User: The target is a MarR-family transcriptional regulator from Caulobacter. Its site is mostly helical, with hydrophobic side chains bordered by charged ones.

Target sequence: MPVAPDRRLIFLLNAGHRRVQRWLEVKMAAKGGLTAAQSGVLFYLSEHDGALIGEAADALDLAPSAMTGLIDRMTKVELVERRADPKDGRAMRLHLTDKGRAAREEAKAGLQGIKAQLTEGFSDDEIDVVARWLASLQTKFPKGDAL

Starting minibinder: PEPTAREIARDTSRDYWEQARRIRRRVARRGDGEDSDALRRYARRLTRYGLIYFIFYLIMGPNNDDNFFFFSR

What do the predictions say about changing this binder?

Model: All structures and binding effects here are computed by a model, not measured in a laboratory. Each trial modifies the current lead, initially your starting design.

User: The first trial makes P3N, Y53H and I59L. The binder's loop residue Pro3 touches the target's Gln138; in helix 2, Tyr53 hydrogen-bonds to Gln21 and Ile59 meets Phe43 and Lys108. Is the target bound more firmly?

Model: No, just as firmly in the prediction, so the lead stays. Asn3 and His53 only graze their partners, suggesting those contacts are dispensable, while Leu59 keeps both of its own.

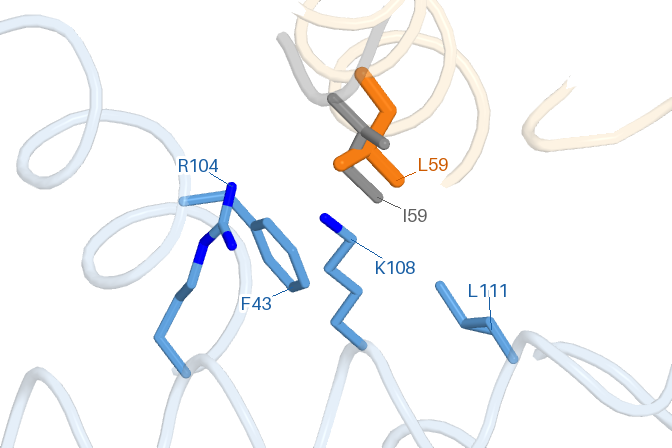
I59L near Phe43 and Lys108, with the old side chain gray, the new one orange and target residues blue. These views use one predicted model apiece and draw its polar contacts as dashes; only those that persist from model to model count as bonds in the text.

User: Would F56Y and F70Y change binding? Phe56, in helix 2, contacts the target's Leu24 and Leu111; loop residue Phe70 makes a backbone hydrogen bond to Lys115.

Model: No, predicted binding is essentially unchanged. Tyr56 trades Leu111 for a hydrogen bond to Gln21. The bond to Lys115 shifts to the binder's Phe68, perhaps compensating.

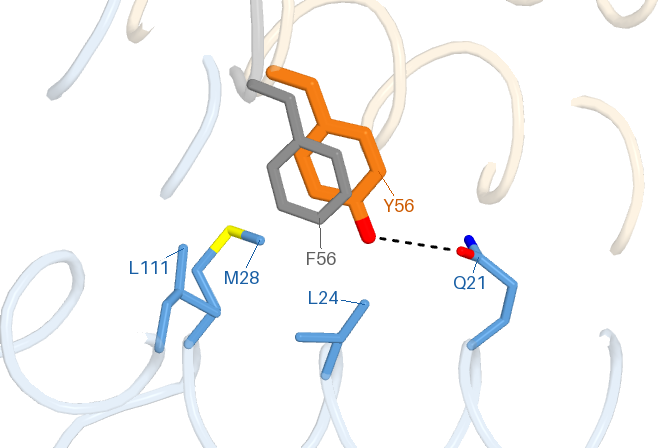
F56Y among the target's Gln21, Leu24 and Leu111.

User: Do E2L and R14E give the target a stronger partner? Glu2, in a loop, has no steady contact; Arg14, in helix 1, lies near the target's like-charged Lys143.

Model: No, an equivalent one, as modelled. Leu2 reaches the target's Ala135 and the repulsion disappears, but both positions seem peripheral.

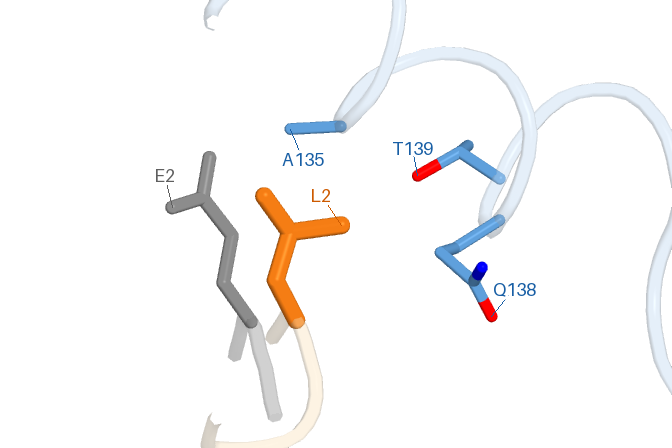
E2L beside the target's Ala135.

User: Do L58K and S72G tighten the hold? Leu58, in helix 2, rests against the target's Phe43 and Tyr44; loop residue Ser72 brushes Asp128.

Model: No, the computed hold is similar. Gly72 loses contact. Lys58 keeps Phe43, forms a salt bridge with Glu47 and hydrogen-bonds to His48, possibly offsetting the loss of Tyr44.

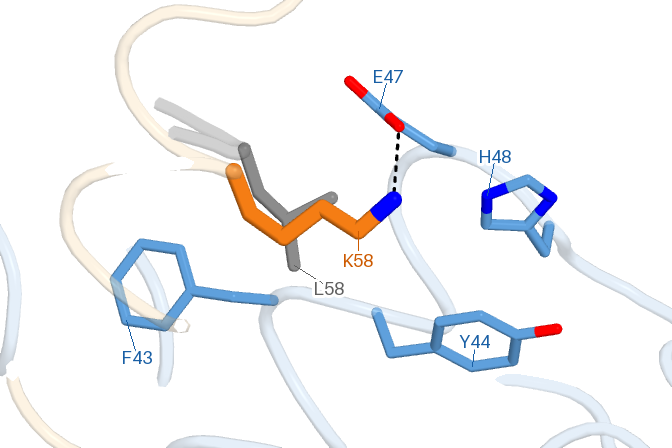
L58K with the target's Phe43, Glu47 and His48.

User: Would Y53F and L58N make a difference, at the positions touching the target's Gln21 and its Phe43 and Tyr44, respectively?

Model: Yes, predicted binding is weaker. Phe53 only skims Gln21, and Asn58 retains just Phe43. Short, polar asparagine may offer neither leucine's packing nor lysine's reach.

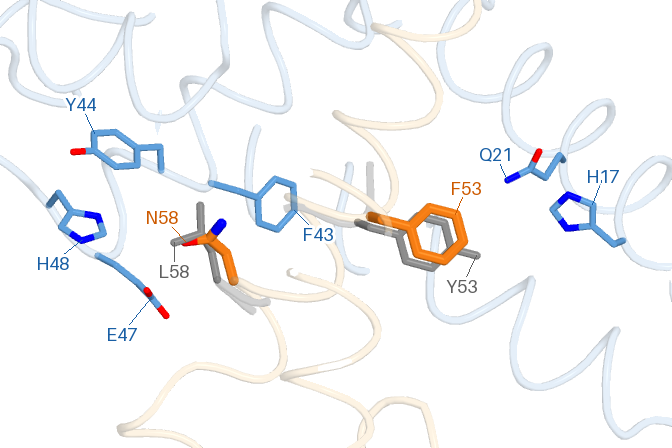
L58N and Y53F near the target's Gln21, Phe43 and Tyr44.

User: Do Y49N, L51W and I55T, all in helix 2, make a stronger partner? Tyr49 contacts the target's Gln21 and Glu25; Leu51 meets Ala36, Ala37 and Leu60; Ile55 sits against Met28, Ser39, Gly40 and Phe43.

Model: No, a far weaker one is predicted, with no reliable placement. Tryptophan may crowd the site, or threonine may be too polar; the effects cannot be separated.

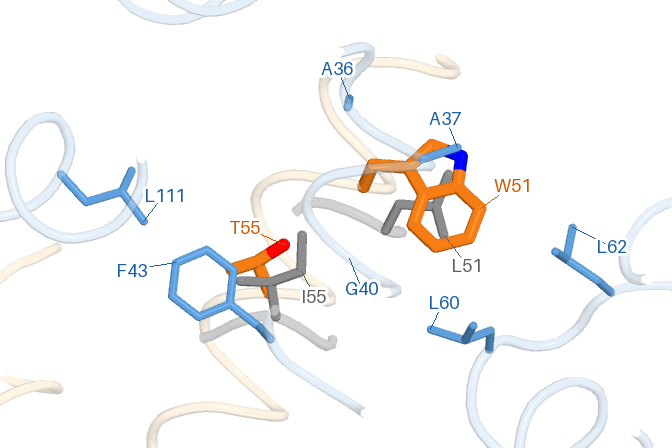
I55T and L51W near the target's Ala36, Gly40 and Phe43.

User: Is binding firmer with W17F and F56L? Trp17, in helix 1, lies against the target's Leu60 and Asp61, and Phe56 against Leu24 and Leu111.

Model: No, it is predicted to be just as firm. Phe17 preserves both contacts, so a smaller ring apparently suffices. Leu56 makes only glancing contacts.

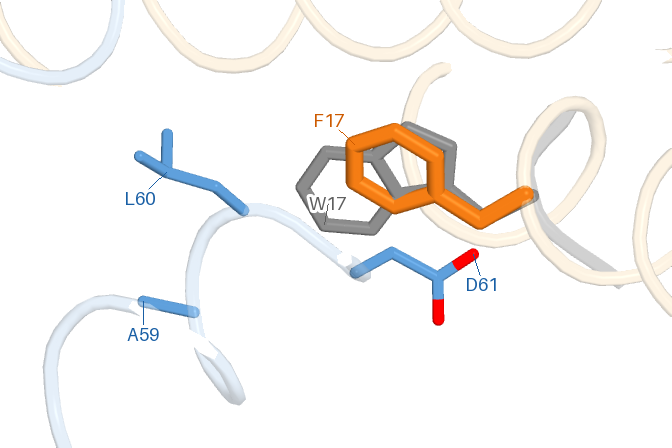
W17F beside the target's Leu60 and Asp61.

User: Would Y53F with F68M alter binding? Tyr53 bonds to the target's Gln21, and loop residue Phe68 covers Lys108, Leu111 and Gln112.

Model: No, not appreciably in the model. Phe53 still touches Gln21, while Met68 has no steady contact. Tolerating Y53F here suggests L58N causes the earlier decline.

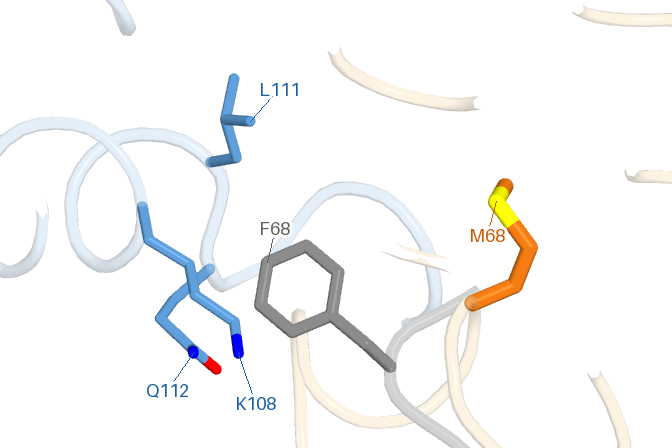
F68M near the target's Lys108, Leu111 and Gln112.

User: Do Y49R, I55A and F68M yield a stronger partner? They replace the side chains against the target's Gln21, Gly40 and Leu111, respectively.

Model: No, a much weaker one is predicted, without a dependable pose. Since F68M is tolerated elsewhere, suspicion falls on positions 49 and 55; alanine could leave a cavity.

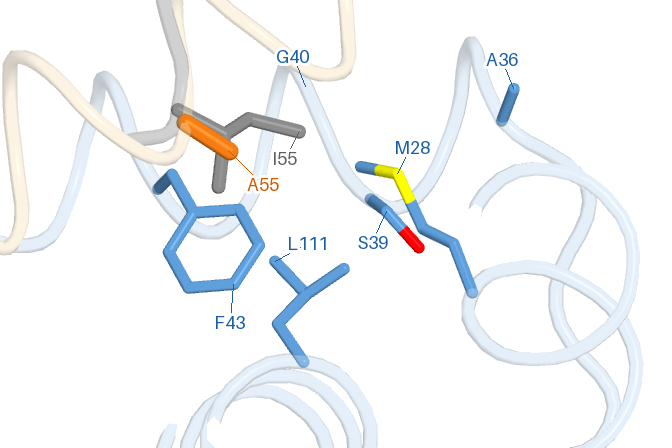
I55A facing the target's Met28, Gly40 and Phe43.

User: Do F54W and F56W firm up binding? Phe54, in helix 2, nestles against the target's Tyr44, Ala59 and Leu60; Phe56 meets Leu24 and Leu111.

Model: No, predicted binding is far less firm, and the binder's position is uncertain. One or both tryptophans may be too bulky.

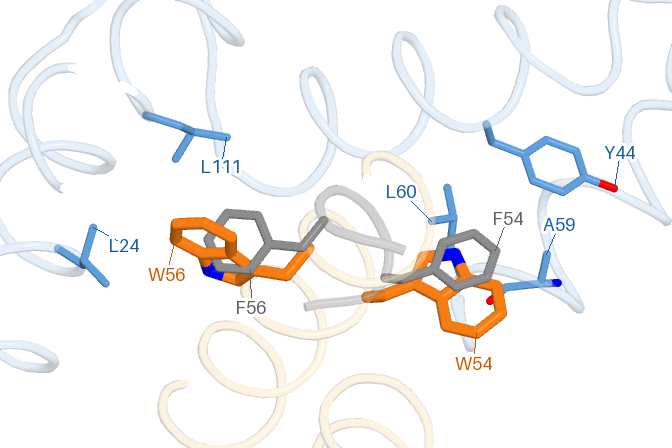
F54W and F56W near the target's Leu24, Tyr44 and Leu60.

User: Would R45L, I52V and F68T change anything? In helix 2, Arg45 approaches the target's like-charged Arg18, and Ile52 touches Glu25 and Met28. Phe68 covers Lys108, Leu111 and Gln112.

Model: No, computed binding is about the same. Leu45 and Thr68 lack steady contacts, while Val52 meets Gln21, Leu24 and Met28. The binder's Phe69 picks up Lys108 and Gln112, perhaps standing in for its neighbor.

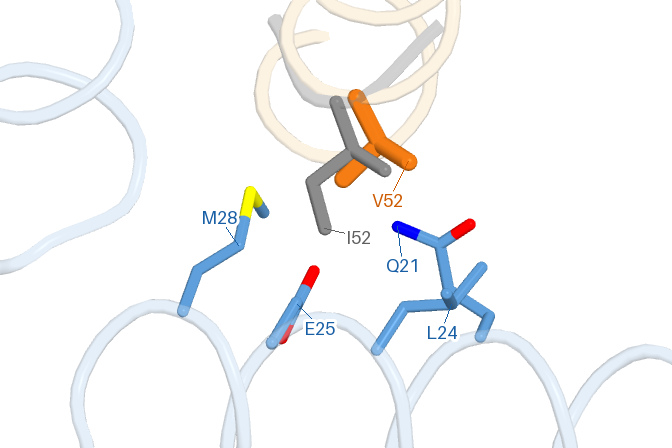
I52V among the target's Gln21, Leu24 and Met28.

User: Do L51I and F71D make a stronger partner? Leu51 touches the target's Ala36, Ala37 and Leu60, and loop residue Phe71 leans on Lys115.

Model: Yes, a stronger one is predicted, and it becomes the current lead. Ile51 keeps the alanines but loses Leu60, while Asp71 adds a salt bridge with Lys115. Charge pairing or a better fit could help; neither substitution is isolated.

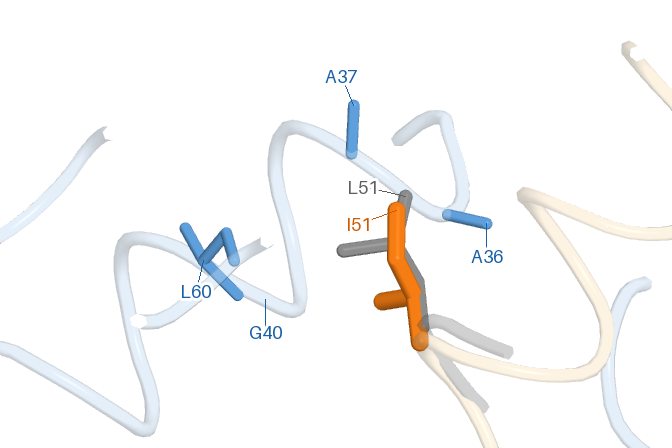
L51I beside the target's Ala36, Ala37 and Leu60.

User: Is the hold firmer with R10L, W17F and T47H? Arg10, in helix 1, has no steady contact; Trp17 meets the target's Leu60 and Asp61; Thr47, in helix 2, grazes Leu62.

Model: Yes, firmer in the prediction, so all three carry forward. Leu10 makes no steady contact and Phe17 keeps its partners. His47 rests on Leu62 and hydrogen-bonds to the backbone of Leu60 and Asp61, plausibly anchoring that target loop. The binder's Arg24 also pairs with Asp61.

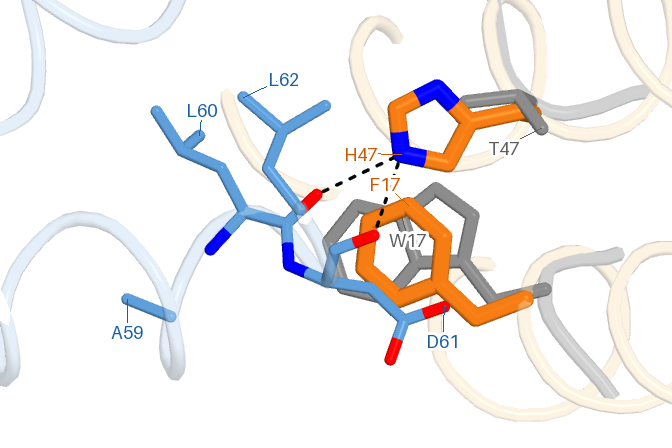
W17F and T47H around the target's Leu60, Asp61 and Leu62.

User: Would Y16I and I55L affect binding? Tyr16, in helix 1, brushes the target's His17; Ile55 contacts Met28, Ser39, Gly40 and Phe43.

Model: Yes, predicted binding is far weaker. Ile16 loses contact, yet Leu55 keeps the same partners, so contacts explain little. The binder's Ile52 loses Met28 and Ile59 loses Lys108, hinting that leucine's different branching unsettles the helix.

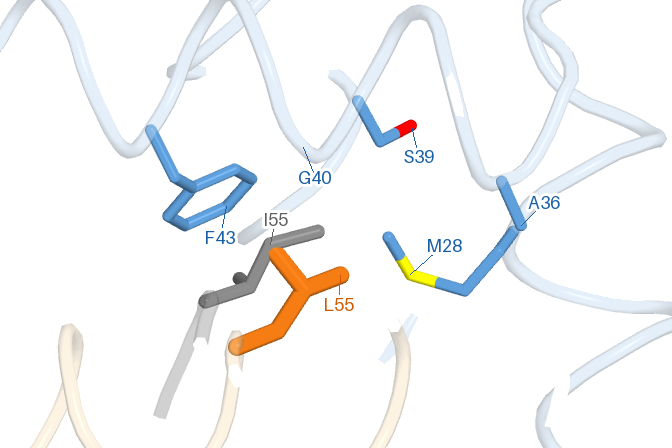
I55L against the target's Met28, Gly40 and Phe43.

User: Do F17W and H47S give a stronger partner? Both current residues engage the target's Leu60 and Asp61, and His47 also touches Leu62.

Model: No, a weaker one, as modelled. Trp17 keeps its contacts, but Ser47 has no steady ones. Since either ring seems acceptable at 17, losing histidine is the likelier cause.

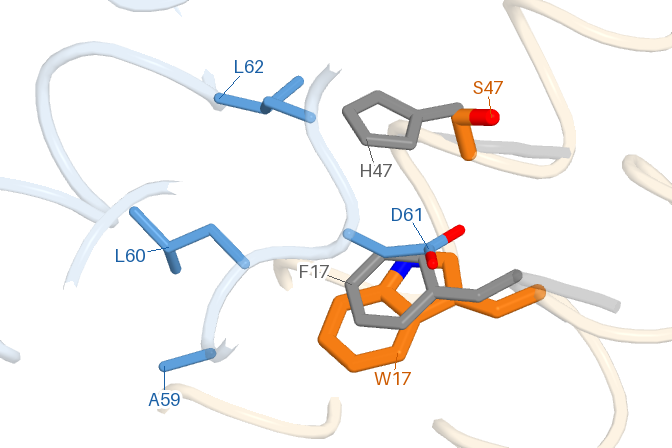
F17W and H47S near the target's Leu60, Asp61 and Leu62.

User: Do Y16F and I55A tighten binding, replacing the residue brushing the target's His17 and the one facing Gly40?

Model: No, predicted binding is less firm. Phe16 skims His17 and Gln21, while Ala55 retains only Phe43, probably leaving the pocket underfilled.

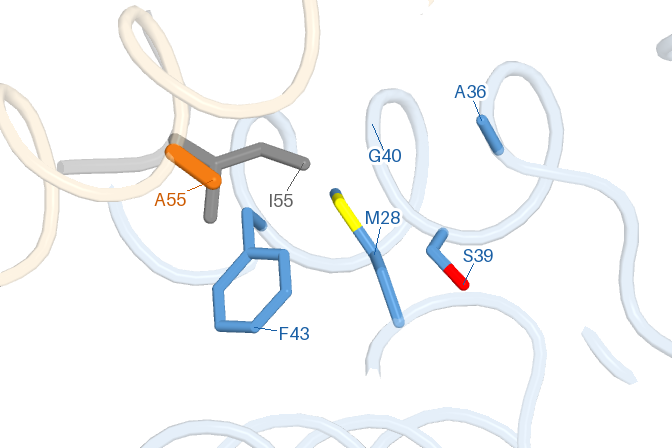
I55A near the target's Met28, Ser39 and Phe43.

User: Would R48F, F54L and I55M shift binding? In helix 2, Arg48 forms a salt bridge with the target's Glu25 and touches Ala36; Phe54 meets Tyr44, Ala59 and Leu60; Ile55 spans Met28 to Phe43.

Model: Yes, it weakens in the prediction. Phe48 touches Glu25, Met28 and Ala36 without the salt bridge, though the binder's Arg45 forms one instead. Leu54 keeps only Leu60 and Met55 loses Met28, so poorer packing may be responsible.

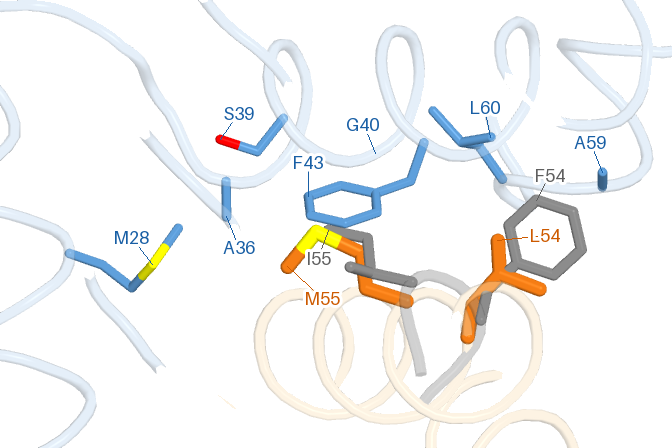
I55M and F54L near the target's Met28, Phe43 and Leu60.

User: Which design comes out best?

Model: The current lead, carrying R10L, W17F, T47H, L51I and F71D, is predicted to bind far better than the start, with a confidently modelled interface.

Final sequence: PEPTAREIALDTSRDYFEQARRIRRRVARRGDGEDSDALRRYARRLHRYGIIYFIFYLIMGPNNDDNFFFDSR

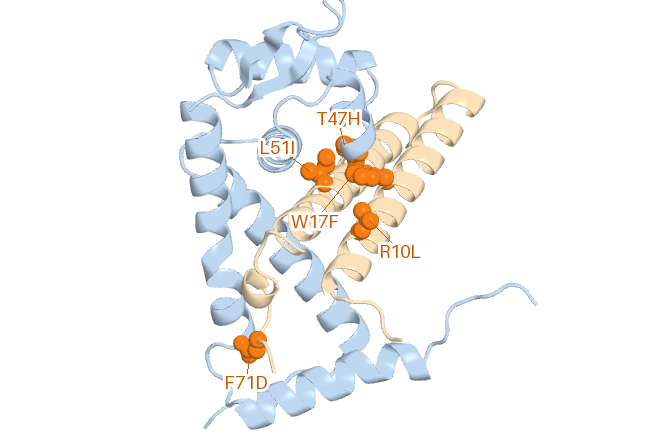
The final complex, with the target pale blue, the binder pale orange and changed side chains as orange spheres.

User: What does this target want from a binder?

Model: The predictions favor a hydrophobic face on helix 2: isoleucine at 55 against the target's Gly40 and Phe43, phenylalanine at 54 against Tyr44 and Leu60, and aliphatic side chains at 51, 52 and 59. Position 58 accepts leucine or lysine.

Around that core, they favor histidine at 47 and an aromatic ring at 17 against the target's Leu60–Leu62 stretch, with binder arginines 21 and 24 pairing with Asp61, and 48 with Glu25. Aspartate at 71 may help, though its salt bridge is not evident in the final model. Binder positions 53 and 68 are forgiving.

They disfavor replacing the binder's Ile55, introducing several bulky rings into the core, and short polar side chains at 47 or 58, although each warning rests on combined substitutions.